The target is a glutaredoxin domain-containing protein from Saccharomycetales.

Target sequence: MSKEYIERAQGLINRHPYLMLSKSWCPDCHYTYEIWNQYNVKEKVHIIELDKFEDQNEADELEKAFTEIAGRKWVPTIFFNGKILGTEEDLKAWTKEGKLTEIFKDSNLIN

Starting nanobody, numbered sequentially along the chain: QVQLQESGGGLVQAGGSLRLSCAASGNTFILNSMGWYRQAPGKEREFVAAISRDGYTIYADSVKGRFTISRDNAKNTVYLQMNSLKPEDTAVYYCASASQDYWGQGTQVTVSS

This is the structural model for those sequences.
């Protein structure tokens, strides 16, 4: 895994207030897309669909870099305001707890 | 550390059915969502269907209503039931983990007109 890809992944995390690492065929990612749609925020989230890269070697290296930063190889992995937020499992838990809307407000994703 | 083995491919007439299986072995604790892809000669590999650990499914538009993905977590096995097969479904079918670290070797499906 090259230093270039670590810097590139960190740059994406820092540059986009709401970032989602994704694969377009993954059911867990589609659960998360549904959450974005329900809150009408999909256009605010920068979504990286790794399976859609023309250069799959680049996609693999970038995924390894995100894995190093997040500490886990997983899609979806979500970053808010330069920090890891979590995965679809966290969104499910916060929905059950009735806290998801509050978390999105606290992160300025919604008003 | 995970091995995936597809089975159930073969030759079938258009309109027929096949059921593919994908058996996982090794350290299967790390598996979550599983999927099927296919590749016809001269084409790029394309997504067919996927299923989450909880049973949530997603299908490519070209197979919706004809193919059904299911899983048996106790057996670490994923199935693809393919009905109403068309010649366009002819391909090598691969099963894969959600992370795409683990791929099967593929099973040939040939649909004759």
């Amino acid at each position: 895994m090259s230093k270039e890809y670590i810097e590139r992944a960190q740059g994406l995390i820092n540059r986009h207030p709401y970032l989602m690492l994704s694969k377009s065929w993954c059911p867990d990612c589609h659960y998360t897309y549904e959450i974005w749609n329900q809150y009408n925020v999909k256009e605010k989230v920068h979504i990286i669909e790794l399976d859609k890269f023309e250069d799959q070697n680049e996609a693999d290296e970038l995924e390894k870099a995100f894995t190093e930063i997040a500490g886990r190889k997983w899609v979806p992995t979500i970053f808010f305001n330069g920090k890891i937020l979590g995965t679809e499992e966290d969104l499910k838990a916060w929905t059950k707890e009735g806290k998801l809307t509050e978390i999105f407000k606290d992160s300025n994703l919604i008003n | 550390q995970v091995q995936l083995q597809e089975s159930g491919g073969g030759l079938v007439q258009a309109g027929g059915s096949l059921r593919l299986s994908c058996a996982a072995s090794g350290n299967t604790f790390i598996l979550n969502s599983m999927g099927w892809y296919r590749q016809a000669p001269g084409k790029e590999r394309e997504f067919v269907a996927a299923i989450s650990r909880d049973g949530y499914t997603i299908y490519a538009d070209s197979v919706k209503g004809r193919f059904t993905i299911s899983r048996d977590n106790a057996k670490n096995t994923v199935y693809l039931q393919m009905n109403s097969l068309k010649p366009e479904d002819t391909a090598v079918y691969y099963c894969a983990s959600a992370s795409q670290d683990y791929w099967g070797q593929g099973t040939q499906v040939t649909v004759s007109s």

All structures and binding effects here are model predictions, and experiments might show something different.

Round 1 paired Ile51→Glu in the binder's CDR2 with Gln100→Asn in CDR3. Ile51 had grazed the target's Pro27, and Gln100 had rested against its Trp25. With these mutations, the binder was predicted to hold the target more firmly, and the variant became the baseline. The pose shifted: Asn100 lay against the target's Trp74, the binder's Asn32 gained a hydrogen bond to Glu88, and Glu51 had no lasting partner. The gain may have come from this reseating as a whole.

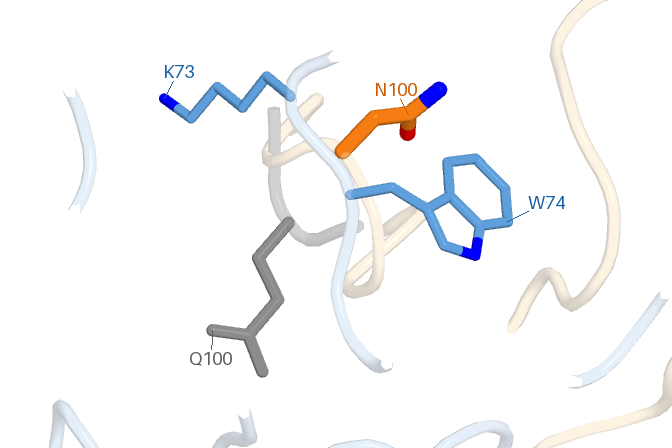
Gln100→Asn near the target's Lys73 and Trp74, with the old binder laid onto the new pose, the old side chain gray, the new one orange and target residues blue. In every panel, a dashed line is a polar contact in that particular model; only those that persist from model to model count as bonds in the text.

Round 2 tried Phe29→Ser, Ser99→Phe and Asn100→Gln. Phe29, in CDR1, had no stable contact. Ser99 hydrogen-bonded to the target's Asp28 and Val75 backbone and, like Asn100, touched Trp74. The variant's predicted engagement with the target faded sharply. The pose moved again, and Gln100 returned to Trp25. Phe99 lay against Lys73, Trp74 and Val75 but lost the serine's hydrogen bonds, suggesting that this spot needed a polar group more than bulk.

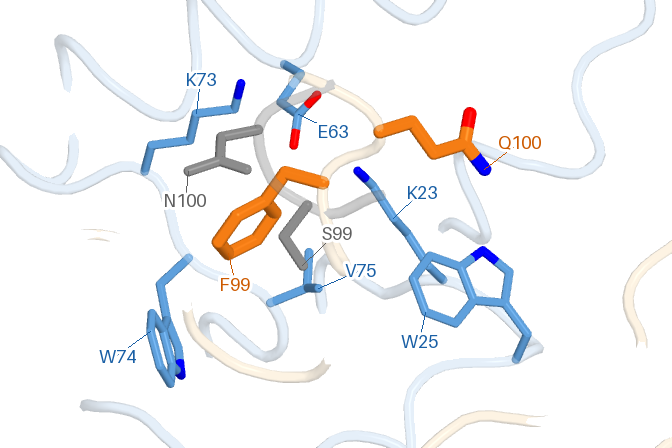
Ser99→Phe and Asn100→Gln near the target's Trp25, Lys73, Trp74 and Val75, with the old binder laid onto the new pose.

Round 3 combined Arg53→Lys, Ala98→Ile and Ser99→Asn. Arg53, in CDR2, had no regular partner, Ala98 sat against the target's Trp25 and Cys26, and Ser99 bonded to Asp28 and Val75. Introduced together, the mutations improved predicted binding and were kept. Lys53 formed a salt bridge with the target's Glu89, Ile98 offered Trp25 and Cys26 a larger nonpolar surface, and Asn99 preserved the serine's hydrogen bonds. Better charge pairing and a snugger fit could both have helped.

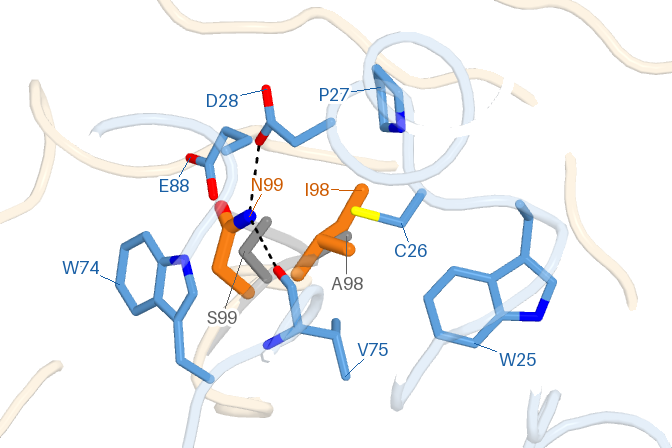
Ser99→Asn and Ala98→Ile beside the target's Trp25, Cys26, Asp28, Trp74 and Val75.

Round 4 made Tyr56→Arg in CDR2 and Asp101→Gly in CDR3. Tyr56 had leaned on the target's Pro27, while Asp101 formed salt bridges with Lys23 and Lys73 but also sat near the like-charged Glu63. Swapped into the baseline, the pair boosted predicted binding and was carried forward. Arg56 reached the target's Tyr31 and formed a salt bridge with Glu34. The backbones of the binder's Ile98, Asn100 and Gly101 gained hydrogen bonds to Lys23 or Lys73, which, with the new salt bridge, may have outweighed the charge pairs given up.

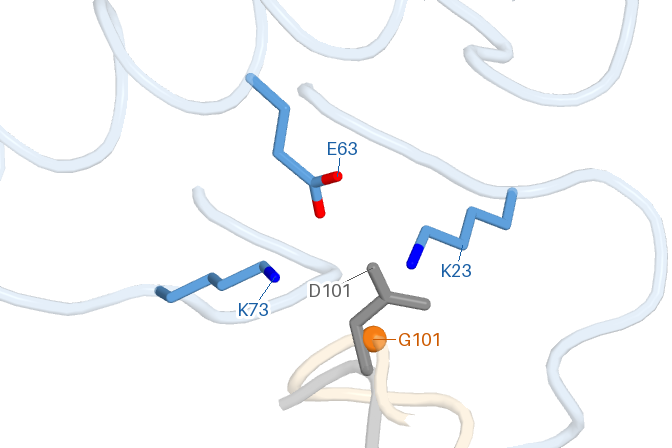
Asp101→Gly among the target's Lys23, Glu63 and Lys73.

Round 5 brought Leu31→Tyr and Ser33→Asn in CDR1, plus Asp54→Met in CDR2. Leu31 had brushed the target's Trp74 and Glu89, Ser33 touched Pro27 and hydrogen-bonded to Asp28, and Asp54 paired with Lys92. With these mutations, the modelled complex seemed far more loosely bound. The binder could not be placed reliably, leaving no new contacts to read. Crowding at position 33 and the loss of the charge at 54 were both plausible causes.

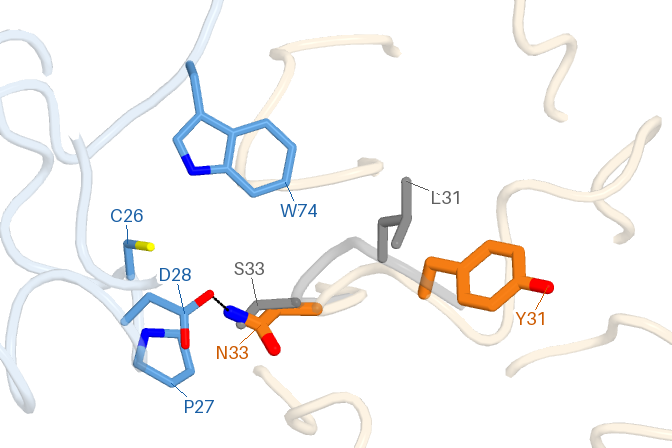
Ser33→Asn and Leu31→Tyr near the target's Pro27, Asp28 and Trp74.

Round 6 tested Arg56→His and Ile98→Phe. Arg56 engaged the target's Tyr31 and Glu34, while Ile98 touched Cys26 and bonded through its backbone to Lys23. The binder was predicted to hold the target much less firmly. His56, shorter and mostly uncharged, only skimmed Pro27. Phe98 contacted Trp25 and Cys26 but lacked the bond to Lys23, so the drop could reflect polar links lost at either position.

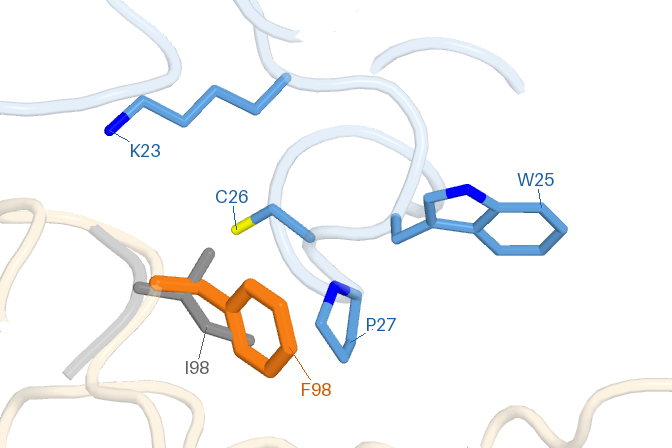
Ile98→Phe beside the target's Lys23, Trp25, Cys26 and Pro27.

Round 7 combined Ser33→Asp, Asn99→Phe and Gly101→Asp. Ser33 and Asn99 both hydrogen-bonded to the target's Asp28, Asn99 also held Trp74 and Val75, and Gly101's backbone bonded to Lys73. Predicted engagement fell away steeply, and no trustworthy pose emerged. Asp28 probably fared badly here, with one partner replaced by a like charge and another by a ring that cannot donate a side-chain hydrogen bond.

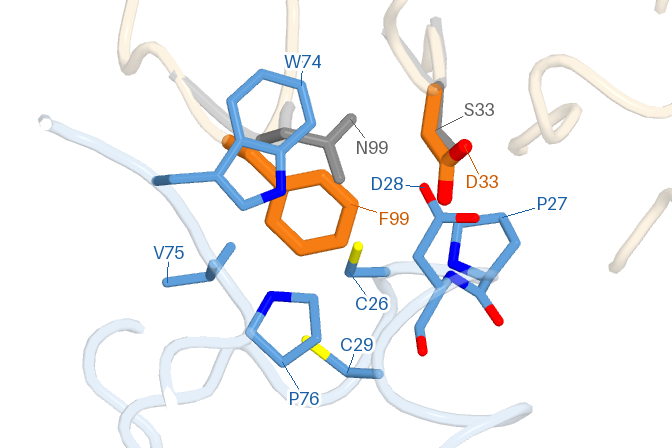
Asn99→Phe and Ser33→Asp near the target's Asp28, Trp74 and Val75, with the variant laid onto the earlier design's pose.

Round 8 changed CDR1 with Ile30→Arg and Asn32→Leu. Ile30 had no persistent contact, and Asn32 lay against the target's Trp74. In this binder, the mutations improved predicted binding, giving a new baseline. Arg30 found no partner either, while Leu32 stayed on Trp74. The contacts did not explain the gain, though leucine is a natural match for the nonpolar face of a tryptophan.

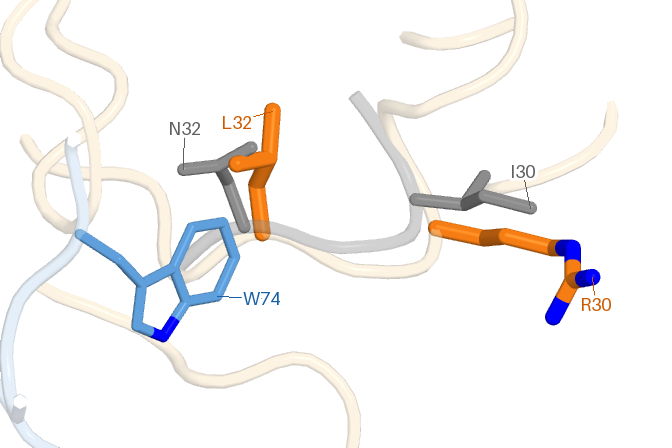
Asn32→Leu and Ile30→Arg, shown with the target's Trp74.

Round 9 tried Arg56→Lys and Asn99→Asp. Arg56 now touched the target's Pro27 while pairing with Glu34, and Asn99 still bonded to Asp28 and Val75. Placed in the baseline, the changes severely impaired predicted binding. Lys56 kept the positive charge but made no lasting contact. Asp99 retained the backbone-to-backbone bond with Val75, yet lost the bond to Asp28 and put a negative charge near both Asp28 and Glu88. Repulsion there, and the missing Glu34 bridge, likely both counted.

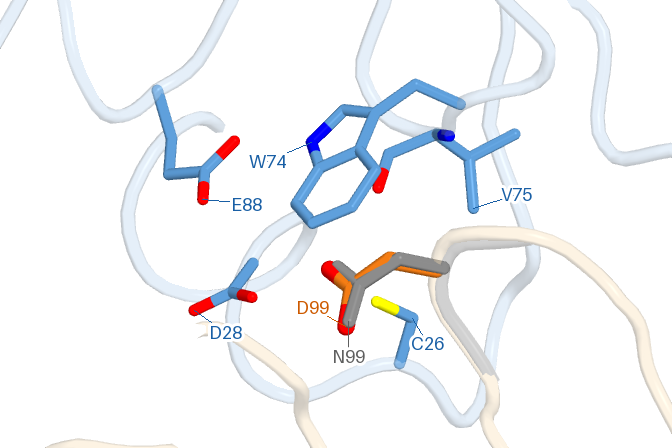
Asn99→Asp near the target's Asp28, Trp74, Val75 and Glu88.

Round 10 made Ile58→Leu in CDR2 and Ile98→Val in CDR3. Ile58 covered the target's Trp25, Pro27 and His30, and Ile98 engaged Cys26 and Lys23. The modelled complex seemed more loosely bound. Leu58 lost touch with Pro27, and Val98 contacted Trp25 and Cys26 without the backbone bond to Lys23. Even these conservative swaps apparently loosened the fit, although the binder's Tyr37 gained contact with Trp25.

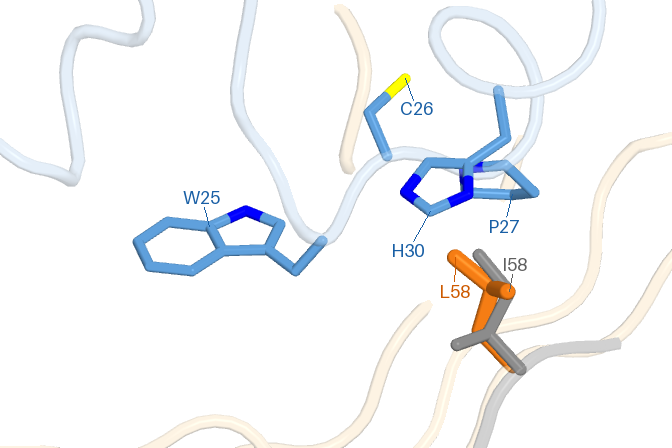
Ile58→Leu beside the target's Trp25, Pro27 and His30.

Round 11 restored two starting residues with Leu32→Asn and Asn99→Ser. Both outgoing residues touched the target's Trp74, and Asn99 also bonded to Asp28 and Val75. The binder's predicted hold on the target was far weaker. Both replacements still met Trp74, but Ser99 lost the bond to Asp28 and kept only the backbone-to-backbone link with Val75. Serine had reached Asp28 in an earlier baseline, so its fit probably depended on its neighbors. Giving up the nonpolar leucine may also have hurt.

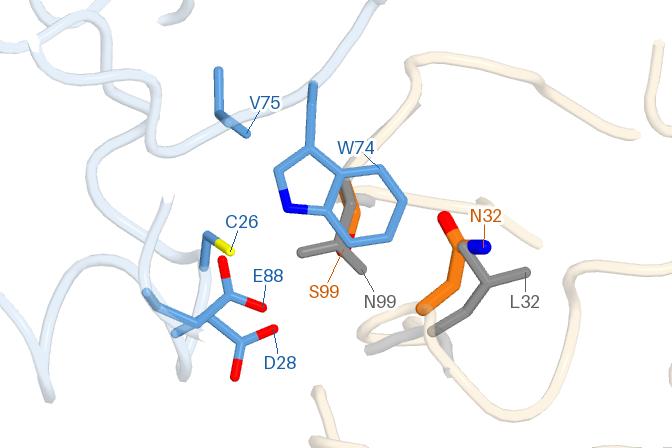
Asn99→Ser and Leu32→Asn near the target's Asp28, Trp74 and Val75.

Round 12 likewise went back to starting residues, with Lys53→Arg and Ile98→Ala. In this baseline, Lys53 formed salt bridges with the target's Asp28, Glu88 and Glu89, while Ile98 met Cys26 and Lys23. The variant's computed engagement faded markedly. Arg53 paired only with Glu89, and Ala98 touched Trp25 and Cys26 but lost the Lys23 bond. Lysine's compact charged tip may have suited the acidic cluster better, and alanine probably filled its space less well.

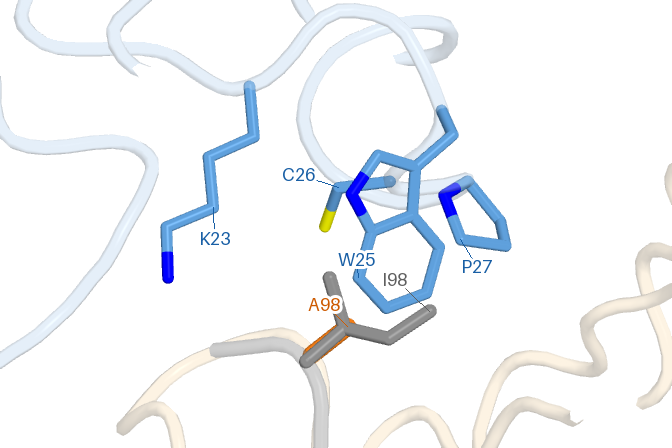
Ile98→Ala beside the target's Lys23, Trp25 and Cys26.

Round 13 paired Arg56→Leu with Asn100→Asp. Arg56 contacted the target's Pro27 and Glu34, and Asn100's backbone bonded to Lys73. Introduced into the binder, these mutations impaired predicted binding. Asp100 kept that backbone bond and Leu56 still touched Pro27, leaving the vanished Glu34 salt bridge as the likeliest explanation.

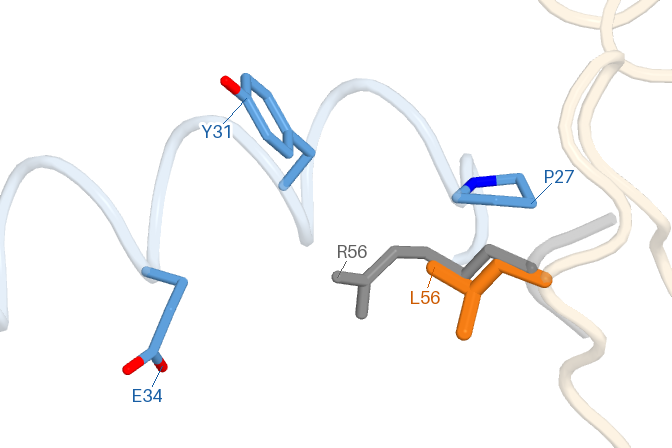
Arg56→Leu near the target's Pro27, Tyr31 and Glu34.

Round 14 combined Ile58→Leu with Gly101→Tyr. Ile58 lay across the target's Trp25, Pro27 and His30, while Gly101 by now only brushed Lys23 and Lys73. Swapped into the baseline, the pair greatly weakened predicted binding. Leu58 kept the isoleucine's partners and Tyr101 reached Trp25, but the binder's Ile98 lost its backbone bond to Lys23. The bulky ring may have disturbed how CDR3 sat.

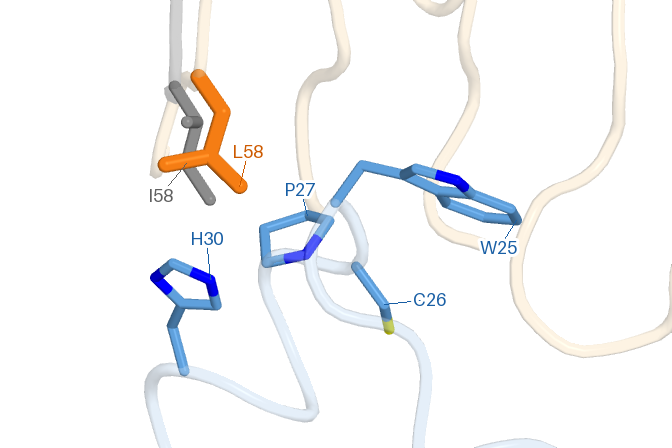
Ile58→Leu with the target's Trp25, Cys26, Pro27 and His30.

Round 15 tested Lys53→Arg, Asp54→Leu and Ile98→Leu. Lys53 paired with the target's Asp28, Glu88 and Glu89, Asp54 with Lys92, and Ile98 met Cys26 and Lys23. The predicted complex seemed much looser. Arg53 again kept only the Glu89 bridge, and Leu98 touched Cys26 without bonding to Lys23. Leu54 merely grazed Lys92, which probably left that positive charge poorly compensated near the binder's Arg53.

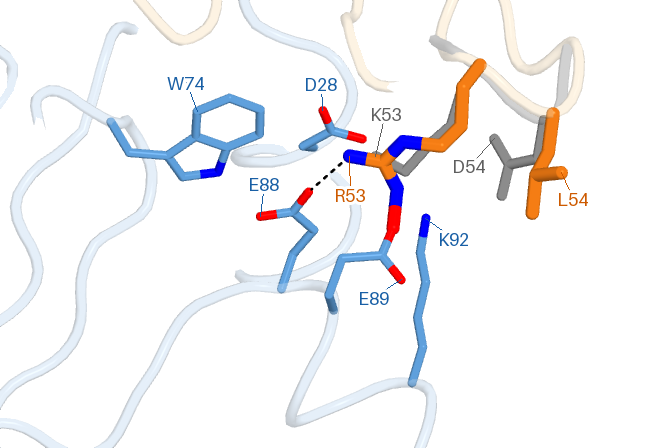
Lys53→Arg and Asp54→Leu near the target's Asp28, Glu88, Glu89 and Lys92.

Round 16 set Ile58→Leu alongside Gly101→Asp, again replacing the isoleucine on the target's Trp25, Pro27 and His30 and the glycine near Lys23 and Lys73. The binder was predicted to hold the target about as firmly, and the baseline stayed. Leu58 kept the same partners, and Asp101 formed salt bridges with both lysines, perhaps offsetting its closeness to Glu63 and the loss of the binder's Ile98 backbone bond. This variant differed from round 14's only at position 101, so aspartate was clearly favored over tyrosine there.

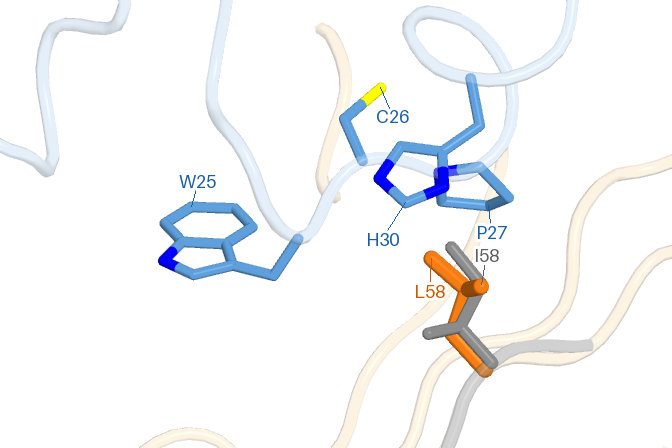
Ile58→Leu next to the target's Trp25, Pro27 and His30.

Round 17 tried Arg56→Phe and Gly101→Tyr. Arg56 engaged the target's Pro27 and Glu34, and Gly101 lightly touched Lys23 and Lys73. Predicted engagement dropped steeply, and the binder had no dependable placement. Phenylalanine cannot form the Glu34 salt bridge, and tyrosine at 101 had already looked unfavorable, so both may have contributed.

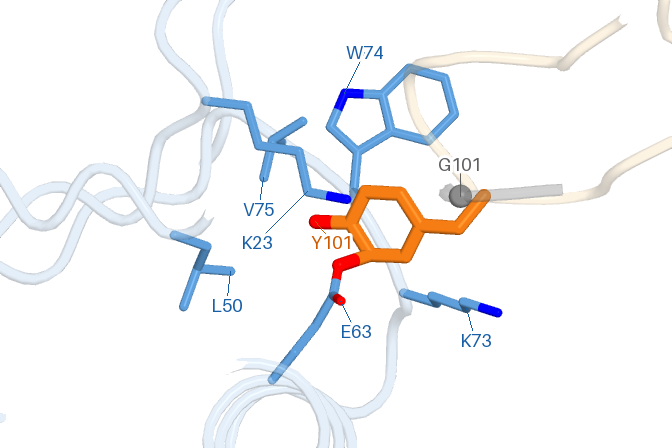
Gly101→Tyr near the target's Lys23, Glu63, Lys73 and Trp74.

The best design was the round 8 baseline, carrying Ile30→Arg, Asn32→Leu, Ile51→Glu, Arg53→Lys, Tyr56→Arg, Ala98→Ile, Ser99→Asn, Gln100→Asn and Asp101→Gly. It was predicted to bind far better than the starting nanobody, with a confidently modelled interface.

Final sequence: QVQLQESGGGLVQAGGSLRLSCAASGNTFRLLSMGWYRQAPGKEREFVAAESKDGRTIYADSVKGRFTISRDNAKNTVYLQMNSLKPEDTAVYYCASINNGYWGQGTQVTVSS

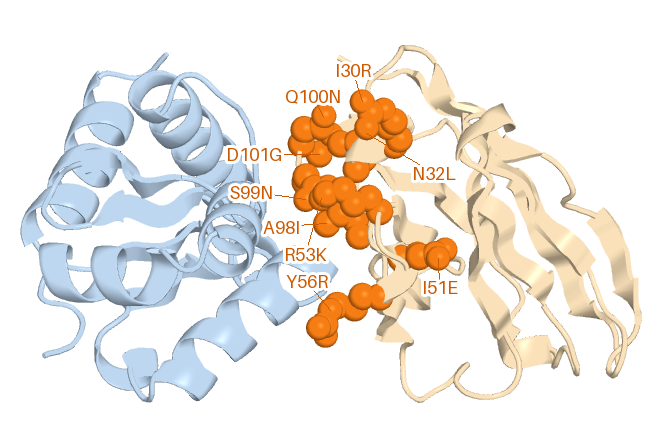
The whole final complex, with the target pale blue, the binder pale orange and side chains that differ from the start as orange spheres.

For this target, the predictions favor nonpolar contact surrounded by well-matched charges and hydrogen bonds, though mutations came in groups and most individual roles are inferred. The target's stretch from Trp25 to His30 was covered by the binder's Phe47, Ala50, Ser52, Ile58 and Ile98. Isoleucine looked best at 98, where it alone kept the backbone bond to Lys23, while 58 could take leucine in at least one setting. Leucine at 32 suited the target's Trp74.

The target's Asp28 appeared to want neutral hydrogen-bond donors, namely the binder's Ser33 and Asn99, with Asn99 also holding the Val75 backbone. In CDR2, the favored charges were Lys53 for the target's Asp28, Glu88 and Glu89, Asp54 for Lys92, and Arg56 for Glu34. In CDR3, Asn100 offered its backbone to the target's Lys73, and 101 accepted glycine or aspartate.

The predictions argue against negative charge facing the target's Asp28, aromatic rings at binder positions 98, 99 and 101, and nonpolar replacements at 54 or 56. They also caution against treating lysine and arginine as interchangeable, since position 53 did best with one and position 56 with the other.